The target is a SpoIIAA-like protein from Desulfobaculum bizertense.

Target sequence: MIERIVLPQNSEALAFRICEKVTKEEYLDVVRPAAEEAFSGDKKIPLFIEVEPGTSFEVAALFEDSFVALKFHGKISRAAFVADEAWIKNTVSVVKTVLRIDAQTFPHEQRLDAIQWVTQ

Starting antibody Fv, with the heavy and light chains each numbered sequentially: VH: QVQLKESGPGLVAPSQSLSITCTVSGFPLIAYDANWVRQPPEKGLEWLGMISIFGFTFYNSALKSRLSITKDNSKSQVFLKMNSLQTDDTARYYCAMGRHGEGIDYWGQGTLVTVSA VL: NIMMTQSPSSLAVSAGEKVTMSCKSSQSVYKEFIEKNLLAWYQQKPGQSPKLLIYWASTRASGVPDRFTGSGSGTDFTLTINSVQTEDLAVYYCHQYVSLGTFGGGTKLEIK

Predicted complex (target, then binder):
Amino acid sequence: MIERIVLPQNSEALAFRICEKVTKEEYLDVVRPAAEEAFSGDKKIPLFIEVEPGTSFEVAALFEDSFVALKFHGKISRAAFVADEAWIKNTVSVVKTVLRIDAQTFPHEQRLDAIQWVTQ
Amino acid sequence: QVQLKESGPGLVAPSQSLSITCTVSGFPLIAYDANWVRQPPEKGLEWLGMISIFGFTFYNSALKSRLSITKDNSKSQVFLKMNSLQTDDTARYYCAMGRHGEGIDYWGQGTLVTVSA
Amino acid sequence: NIMMTQSPSSLAVSAGEKVTMSCKSSQSVYKEFIEKNLLAWYQQKPGQSPKLLIYWASTRASGVPDRFTGSGSGTDFTLTINSVQTEDLAVYYCHQYVSLGTFGGGTKLEIK
């Protein structure tokens, strides 16, 4: 499940909470429209993604994510990933080096630190 | 100078596993999707799978239970493992690279794998 | 899976002639998000690895001569060689990459 959320004291950030199983349909119905809206302006915006423990992804959803990431990487000021699983850190490292996004991972106990960091 | 070179076993007995290493030079592997494609003798091309720039793997659905693709960006290497080989898995195996969403622009010369008793 | 059908399976022409070959997909290869048809054409000369000719259905890869033109959209695609040269003797493959990846069966071009 993917849910768009609003960060405390920052309505400009694009933020998602991700849990359970993520399907291609959810990705296309939730993430794509939200990204098109949020990245429609000239300003770069913060991106905040919270991944709950035990979250799994349908292979087709990962394929679609690659296109969204490539299209909008230049519109992102910073990206915070709140997750405890090791695989997310490897993905974020690629995002930093290939897409040149200022991105960091945070454990769930540091969620408030992640919100502060991504919004400055 | 861009080069992709596949290194594999040449001859494999039926029911055994295949491991092929693709070594890349002349460009940063991290920026490309890495594909594996095979071609049986006198037949067409068959896409096996890929590992994306993000590290996600995608496999030909008919073969997915037998395939594993991994990479090591620091060593500029891509790896193919295929299990339970049969004689109809005899083919030339290519590694091939492209930017995500574009065509497969760089191809190795391929390595011949023969499956026979 | 998306099936890819190429026709004809083979043809022979004289140098200087115009050649067209067809690639049809069982489902659309159009990716709405990037507004592109994710279809490529490859040339494989005898004893060589495949070489990318066209991607996004109609965009020539770097270094590919102007005589090679890709066209079509959705499910129906054409590769055209406007004035065939003797070095164009090859098998030509289409490839969809909108949903995993599928190659067509190939079209063999011979020069009389």

Every structure and change in binding described here comes from a model's prediction of the interface, not from a measurement.

## Round 1: heavy H100→N

Heavy H100, in CDR-H3, rests against target S66, F67 and L70. With a smaller, polar asparagine there, the antibody is about as likely to bind, by the model. The variant cannot be placed reliably on the target, so its contacts offer no explanation. The starting design remains the template, the best design so far and the one that receives the next edit.

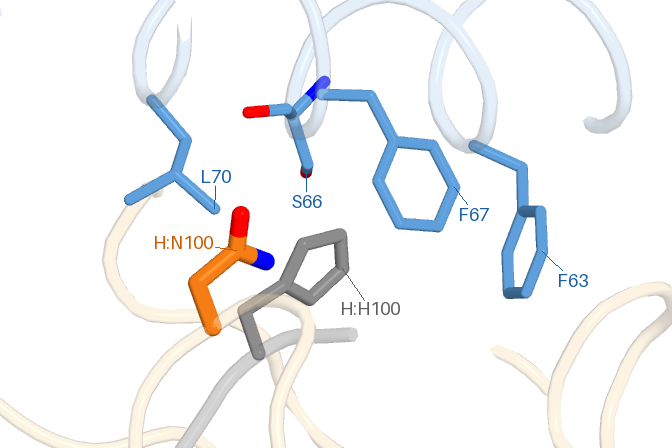
Heavy H100→N, with the old side chain in gray, the new one in orange and target F63, S66, F67 and L70 in blue. Each close-up shows one of several predicted models, with close polar atoms joined by dashes; the text follows the consensus of the predictions, so the two can differ.

## Round 2: light S99→F

Light S99 is a small polar residue in CDR-L3 with no consistent contact on the target. Phenylalanine makes a better predicted binder, which becomes the template.

The new ring lies against target V59, A60 and F63, probably covering nonpolar surface that serine leaves open. Elsewhere, heavy I53 gains target L70 and V98, and heavy F54 also reaches V98, so some of the benefit may come from a closer overall fit.

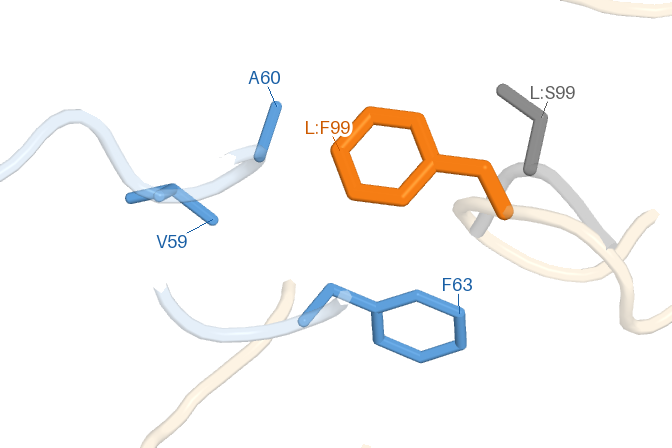
Light S99→F beside target V59, A60 and F63.

## Round 3: light F33→H

In CDR-L1, light F33 nestles among target R32, E36, F67, V68, K71 and F72, with a backbone hydrogen bond to K71. Changing it to histidine is expected to hurt, and the edit is dropped.

Histidine keeps the hydrogen bond and still meets target R32, F67 and V68, but its packing against E36, K71 and F72 is gone. Light F99 also loses target V59. The smaller, more polar ring seems to fill this site less completely.

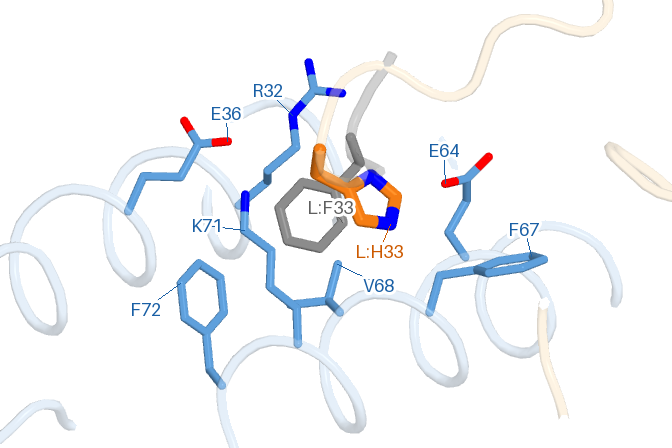
Light F33→H among target R32, E36, E64, F67, V68, K71 and F72.

## Round 4: heavy F58→L

Heavy F58, in CDR-H2, covers target V59, L62 and F63. The leucine variant is more likely to bind, by the model, and takes over as the template.

Leucine holds on to target V59 and F63 but gives up L62. Heavy F56 gains target F63 and S66, and heavy I30 gains V94, while heavy I53 loses target L70 and V98, and heavy F54 loses A69. With contacts moving both ways the cause is uncertain, but a smaller hydrophobic residue may let its neighbors settle better.

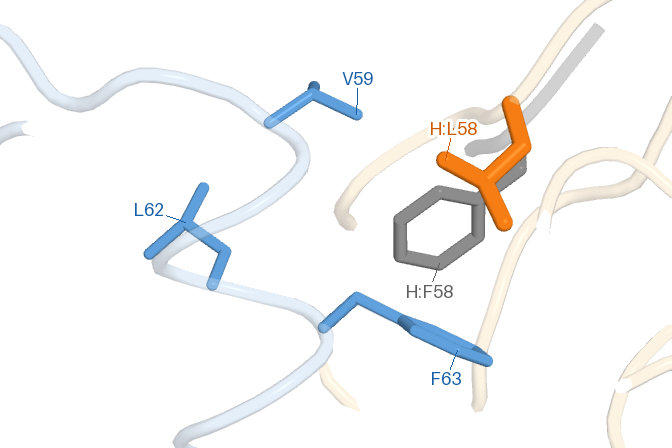
Heavy F58→L with target V59, L62 and F63.

## Round 5: light K31→N

Light K31, in CDR-L1, forms a salt bridge with target E64 and leans on F67. Asparagine leaves predicted binding about the same, so the template keeps its lysine.

The salt bridge disappears, the contact with target F67 survives, and light F33 picks up target L28. The charge pair may be worth little overall, as often happens when water competes for both partners.

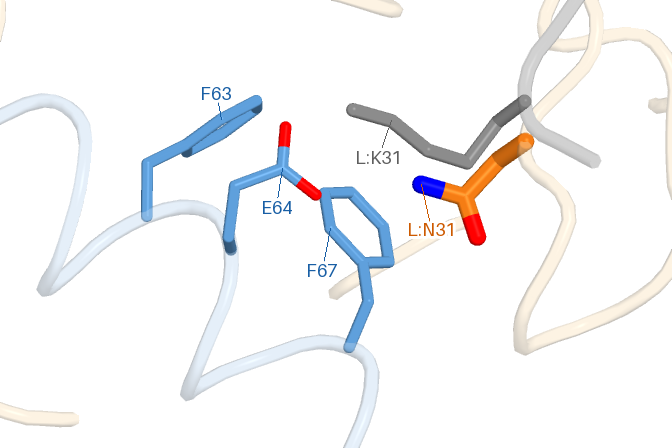
Light K31→N near target F63, E64 and F67.

## Round 6: light I34→R

Light I34 is another CDR-L1 residue lying against target F67. Arginine here gives a far poorer predicted binder and is not carried forward.

The arginine only grazes target E64 and F67, and light F33 loses its backbone hydrogen bond to target K71. A long, charged side chain probably sacrifices compact hydrophobic packing and unsettles the loop. Having a glutamate nearby does not guarantee a salt bridge.

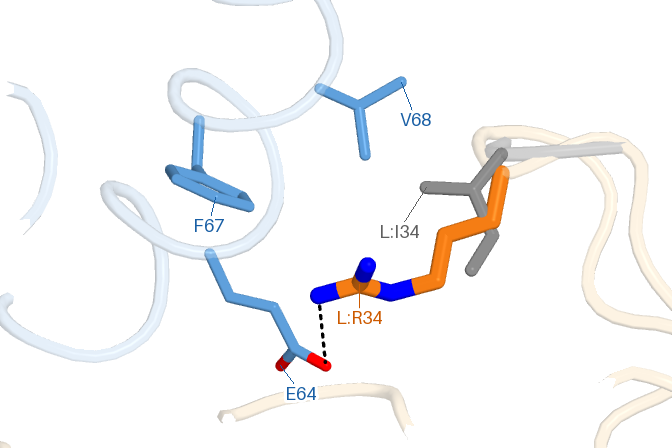
Light I34→R with target E64, F67 and V68, the old binder overlaid on the new pose.

## Round 7: heavy F54→H

In the current template, heavy F54 of CDR-H2 contacts target S66, V95 and L99. Histidine makes the antibody much less likely to bind, by the model, so phenylalanine stays.

No dependable bound arrangement emerges for this variant. Judging only from the old contacts, a polar ring is likely a poor match for the target's valine and leucine, whose side chains cannot satisfy its hydrogen-bonding nitrogens.

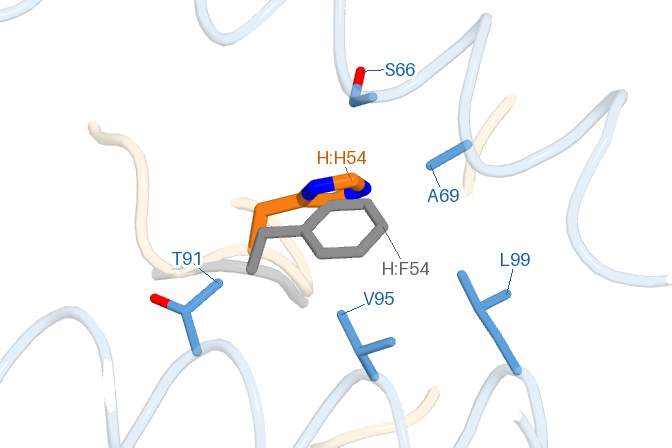
Heavy F54→H with target S66, A69, T91, V95 and L99, the variant overlaid on the earlier design's pose.

## Round 8: light L38→F

Light L38, in CDR-L1, also touches target F67. Enlarging it to phenylalanine is expected to help, and the edit joins the template.

The new ring has the same partner, and heavy H100 now makes contact with target F67 too. A broader aromatic surface plausibly encloses that target ring more snugly between the light and heavy chains.

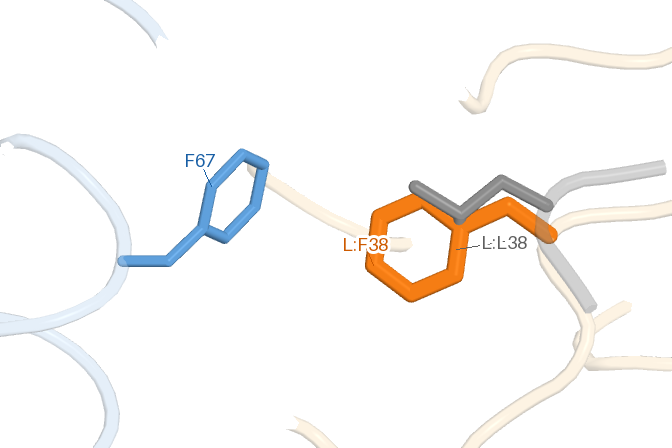
Light L38→F next to target F67.

## Round 9: heavy I53→P

Heavy I53, in CDR-H2, now sits against target V94. The proline variant is a far poorer predicted binder and is set aside.

Proline merely brushes target V94 and V98, and light F99 loses target A60. Proline has less reach than isoleucine and also constrains the backbone, and either property could spoil the way this loop meets the helix.

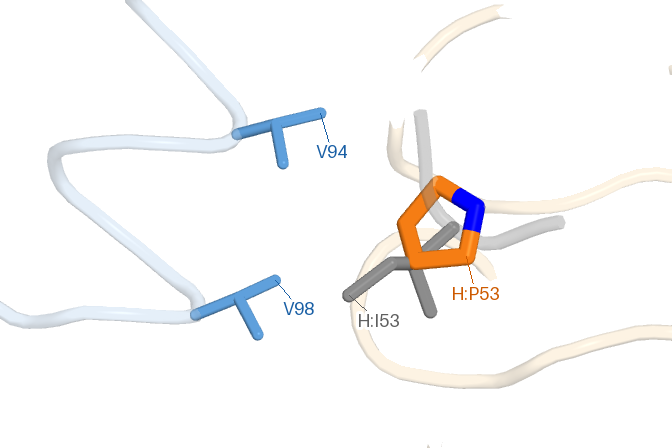
Heavy I53→P beside target V94 and V98.

## Round 10: light F99→M

The CDR-L3 ring at light F99 currently contacts target A60 and F63. With methionine, the design is about equally likely to bind, by the model, and the template is unchanged.

Methionine makes no persistent contact with the target. Neither does the original serine, which fares worse than phenylalanine, so the contacts do not explain the tie. Hydrophobic bulk may matter more here than the ring itself.

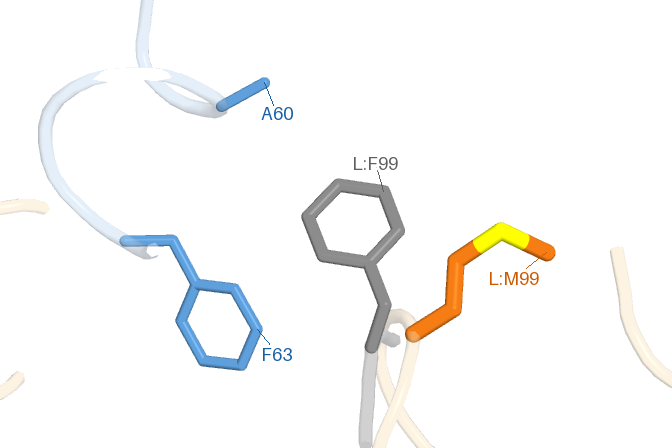
Light F99→M with target A60 and F63.

## Round 11: light F33→K

Light F33 still lies among target R32, E36, F67, V68, K71 and F72, with its backbone hydrogen bond to K71 intact. Lysine is expected to hurt badly, and the template keeps phenylalanine.

The variant's position on the target is too uncertain for contacts to be read. A flexible, positive side chain lacks the ring's flat surface and may be repelled by target R32 and K71. Together with the milder loss from histidine, this suggests a preference for a large, nonpolar ring.

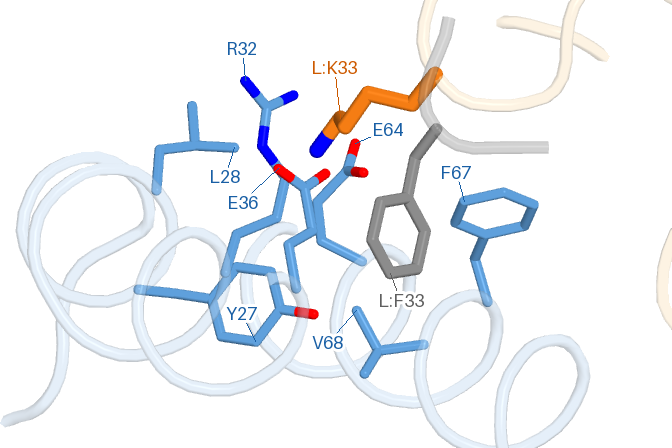
Light F33→K with target Y27, L28, R32, E36, E64, F67 and V68.

## Round 12: heavy G101→R

Heavy G101, in CDR-H3, only skims target F67. Arginine leaves the antibody far less likely to bind, by the model, so the edit is discarded.

The arginine does reach target F67 and L70, while heavy I30 gains target S93 and heavy I53 gains V98. However, heavy H100 loses target F67, and its hydrogen bond to target S66 shifts to that residue's backbone. Heavy L58 also loses target V59. The added bulk probably disturbs a better arrangement, or the loop may need glycine's flexibility.

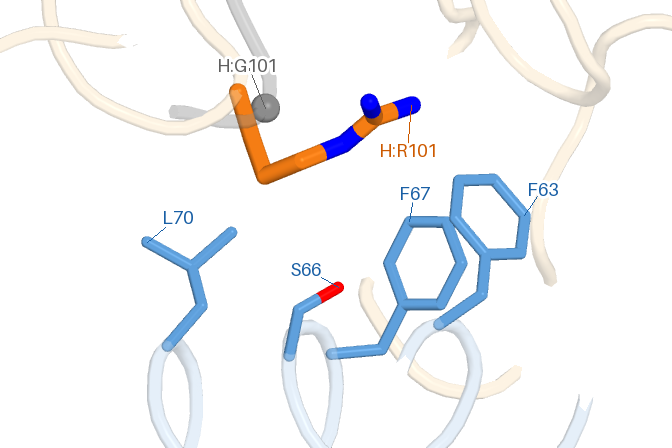
Heavy G101→R near target F63, S66, F67 and L70.

## Round 13: heavy I53→L

Heavy I53, still against target V94, is exchanged for its isomer leucine. The result is a better predicted binder and the new template.

Leucine spans target V94 and V98. In neighboring CDR-H1, heavy I30 gains target T97 and heavy A31 gains V98. Moving the side chain's branch farther from the backbone appears to suit this helix. Set beside proline's result, it suggests that both reach and shape matter here.

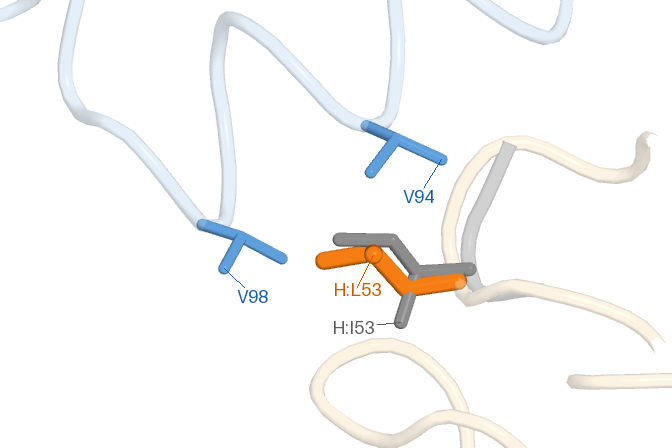
Heavy I53→L beside target V94 and V98.

## Round 14: heavy L58→F

Heavy L58 touches target V59 and F63, and this edit restores the starting phenylalanine. It is expected to hurt a great deal, so leucine remains.

The ring regains target L62, heavy H100 picks up L70, and light F99 picks up V59. In exchange, heavy I30 loses target T97, heavy L53 loses V98, and heavy F56 loses F63. As in round 4, heavy F56 meets target F63 with leucine at heavy 58 but not with phenylalanine, which supports the idea that the larger residue hinders its neighbors.

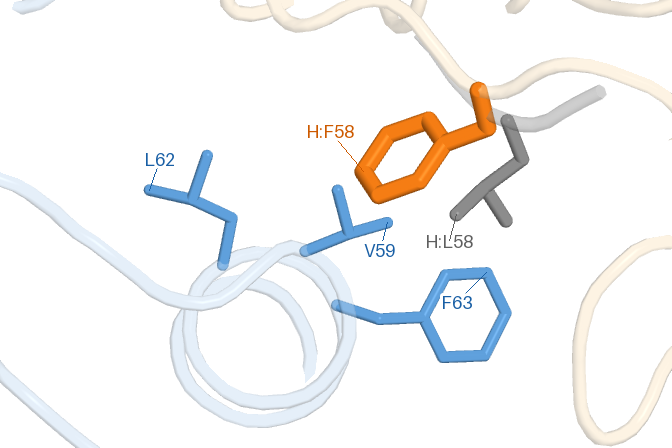
Heavy L58→F with target V59, L62 and F63.

## Round 15: heavy H100→I

Heavy H100 now lies against target S66 and F67 and forms a hydrogen bond to S66. Isoleucine makes a poorer predicted binder and is not kept.

It touches target S66 and L70 but lacks both the hydrogen bond and the F67 contact. Heavy I30 trades target T97 and V98 for S93, and heavy A31 loses V98. Given the neutral result for asparagine in the starting design, this position may prefer a side chain capable of hydrogen bonding.

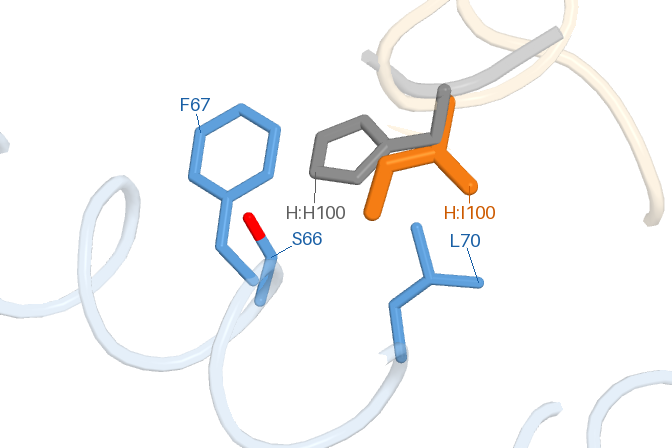
Heavy H100→I near target S66, F67 and L70.

## Round 16: heavy T57→R

Heavy T57, in CDR-H2, has only glancing contact with target V59. Arginine is expected neither to help nor to hurt appreciably, and threonine stays. The new side chain is just as loosely associated with target V59, probably because this position lies at the edge of the interface.

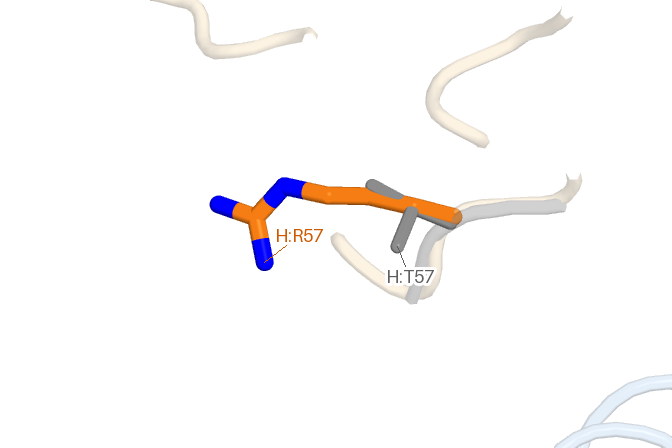
Heavy T57→R, with no target residue close enough to be drawn.

## The resulting design

The best design carries heavy I53→L + heavy F58→L + light L38→F + light S99→F. It is a far better predicted binder than the start, and the model is confident in its interface.

Final sequence: VH: QVQLKESGPGLVAPSQSLSITCTVSGFPLIAYDANWVRQPPEKGLEWLGMISLFGFTLYNSALKSRLSITKDNSKSQVFLKMNSLQTDDTARYYCAMGRHGEGIDYWGQGTLVTVSA VL: NIMMTQSPSSLAVSAGEKVTMSCKSSQSVYKEFIEKNFLAWYQQKPGQSPKLLIYWASTRASGVPDRFTGSGSGTDFTLTINSVQTEDLAVYYCHQYVFLGTFGGGTKLEIK

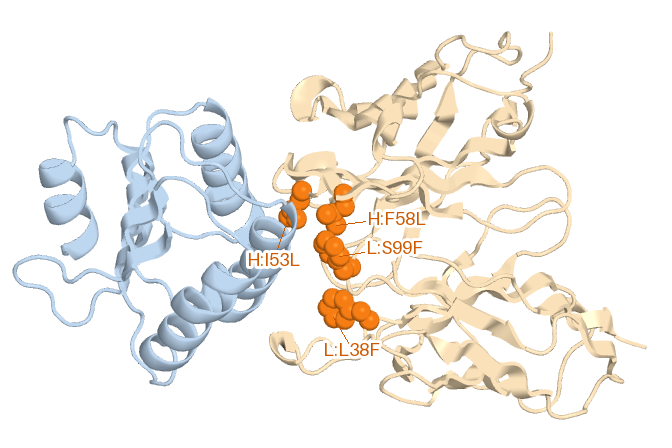
The whole final complex, with the target in pale blue, the binder in pale orange and side chains that differ from the start as orange spheres.

## What this target wants

The predictions favor well-fitted hydrophobic side chains across a largely nonpolar, helical surface. Target F67 is a focal point, surrounded by light K31, F33, I34 and F38 and heavy H100. Phenylalanine is preferred at light 33 and 38, and a compact hydrophobic residue at light 34. Heavy 100 seems to suit a polar residue, with histidine hydrogen-bonding to target S66, while the salt bridge from light K31 to target E64 appears dispensable.

Around target V59, A60 and F63, the model favors a bulky nonpolar residue at light 99, either phenylalanine or methionine, but leucine over phenylalanine at heavy 58. Heavy F56 also covers target F63, though no alternative is tested there. Toward target V94, V98 and L99, the preference is for leucine at heavy 53 and phenylalanine at heavy 54, with heavy I30 and A31 alongside.

The predictions argue against histidine in place of the rings at light 33 and heavy 54, positive charge at light 33 or 34, proline at heavy 53, isoleucine at heavy 100 and arginine at heavy 101. They favor added bulk where the neighboring residues can keep their own hold on the target.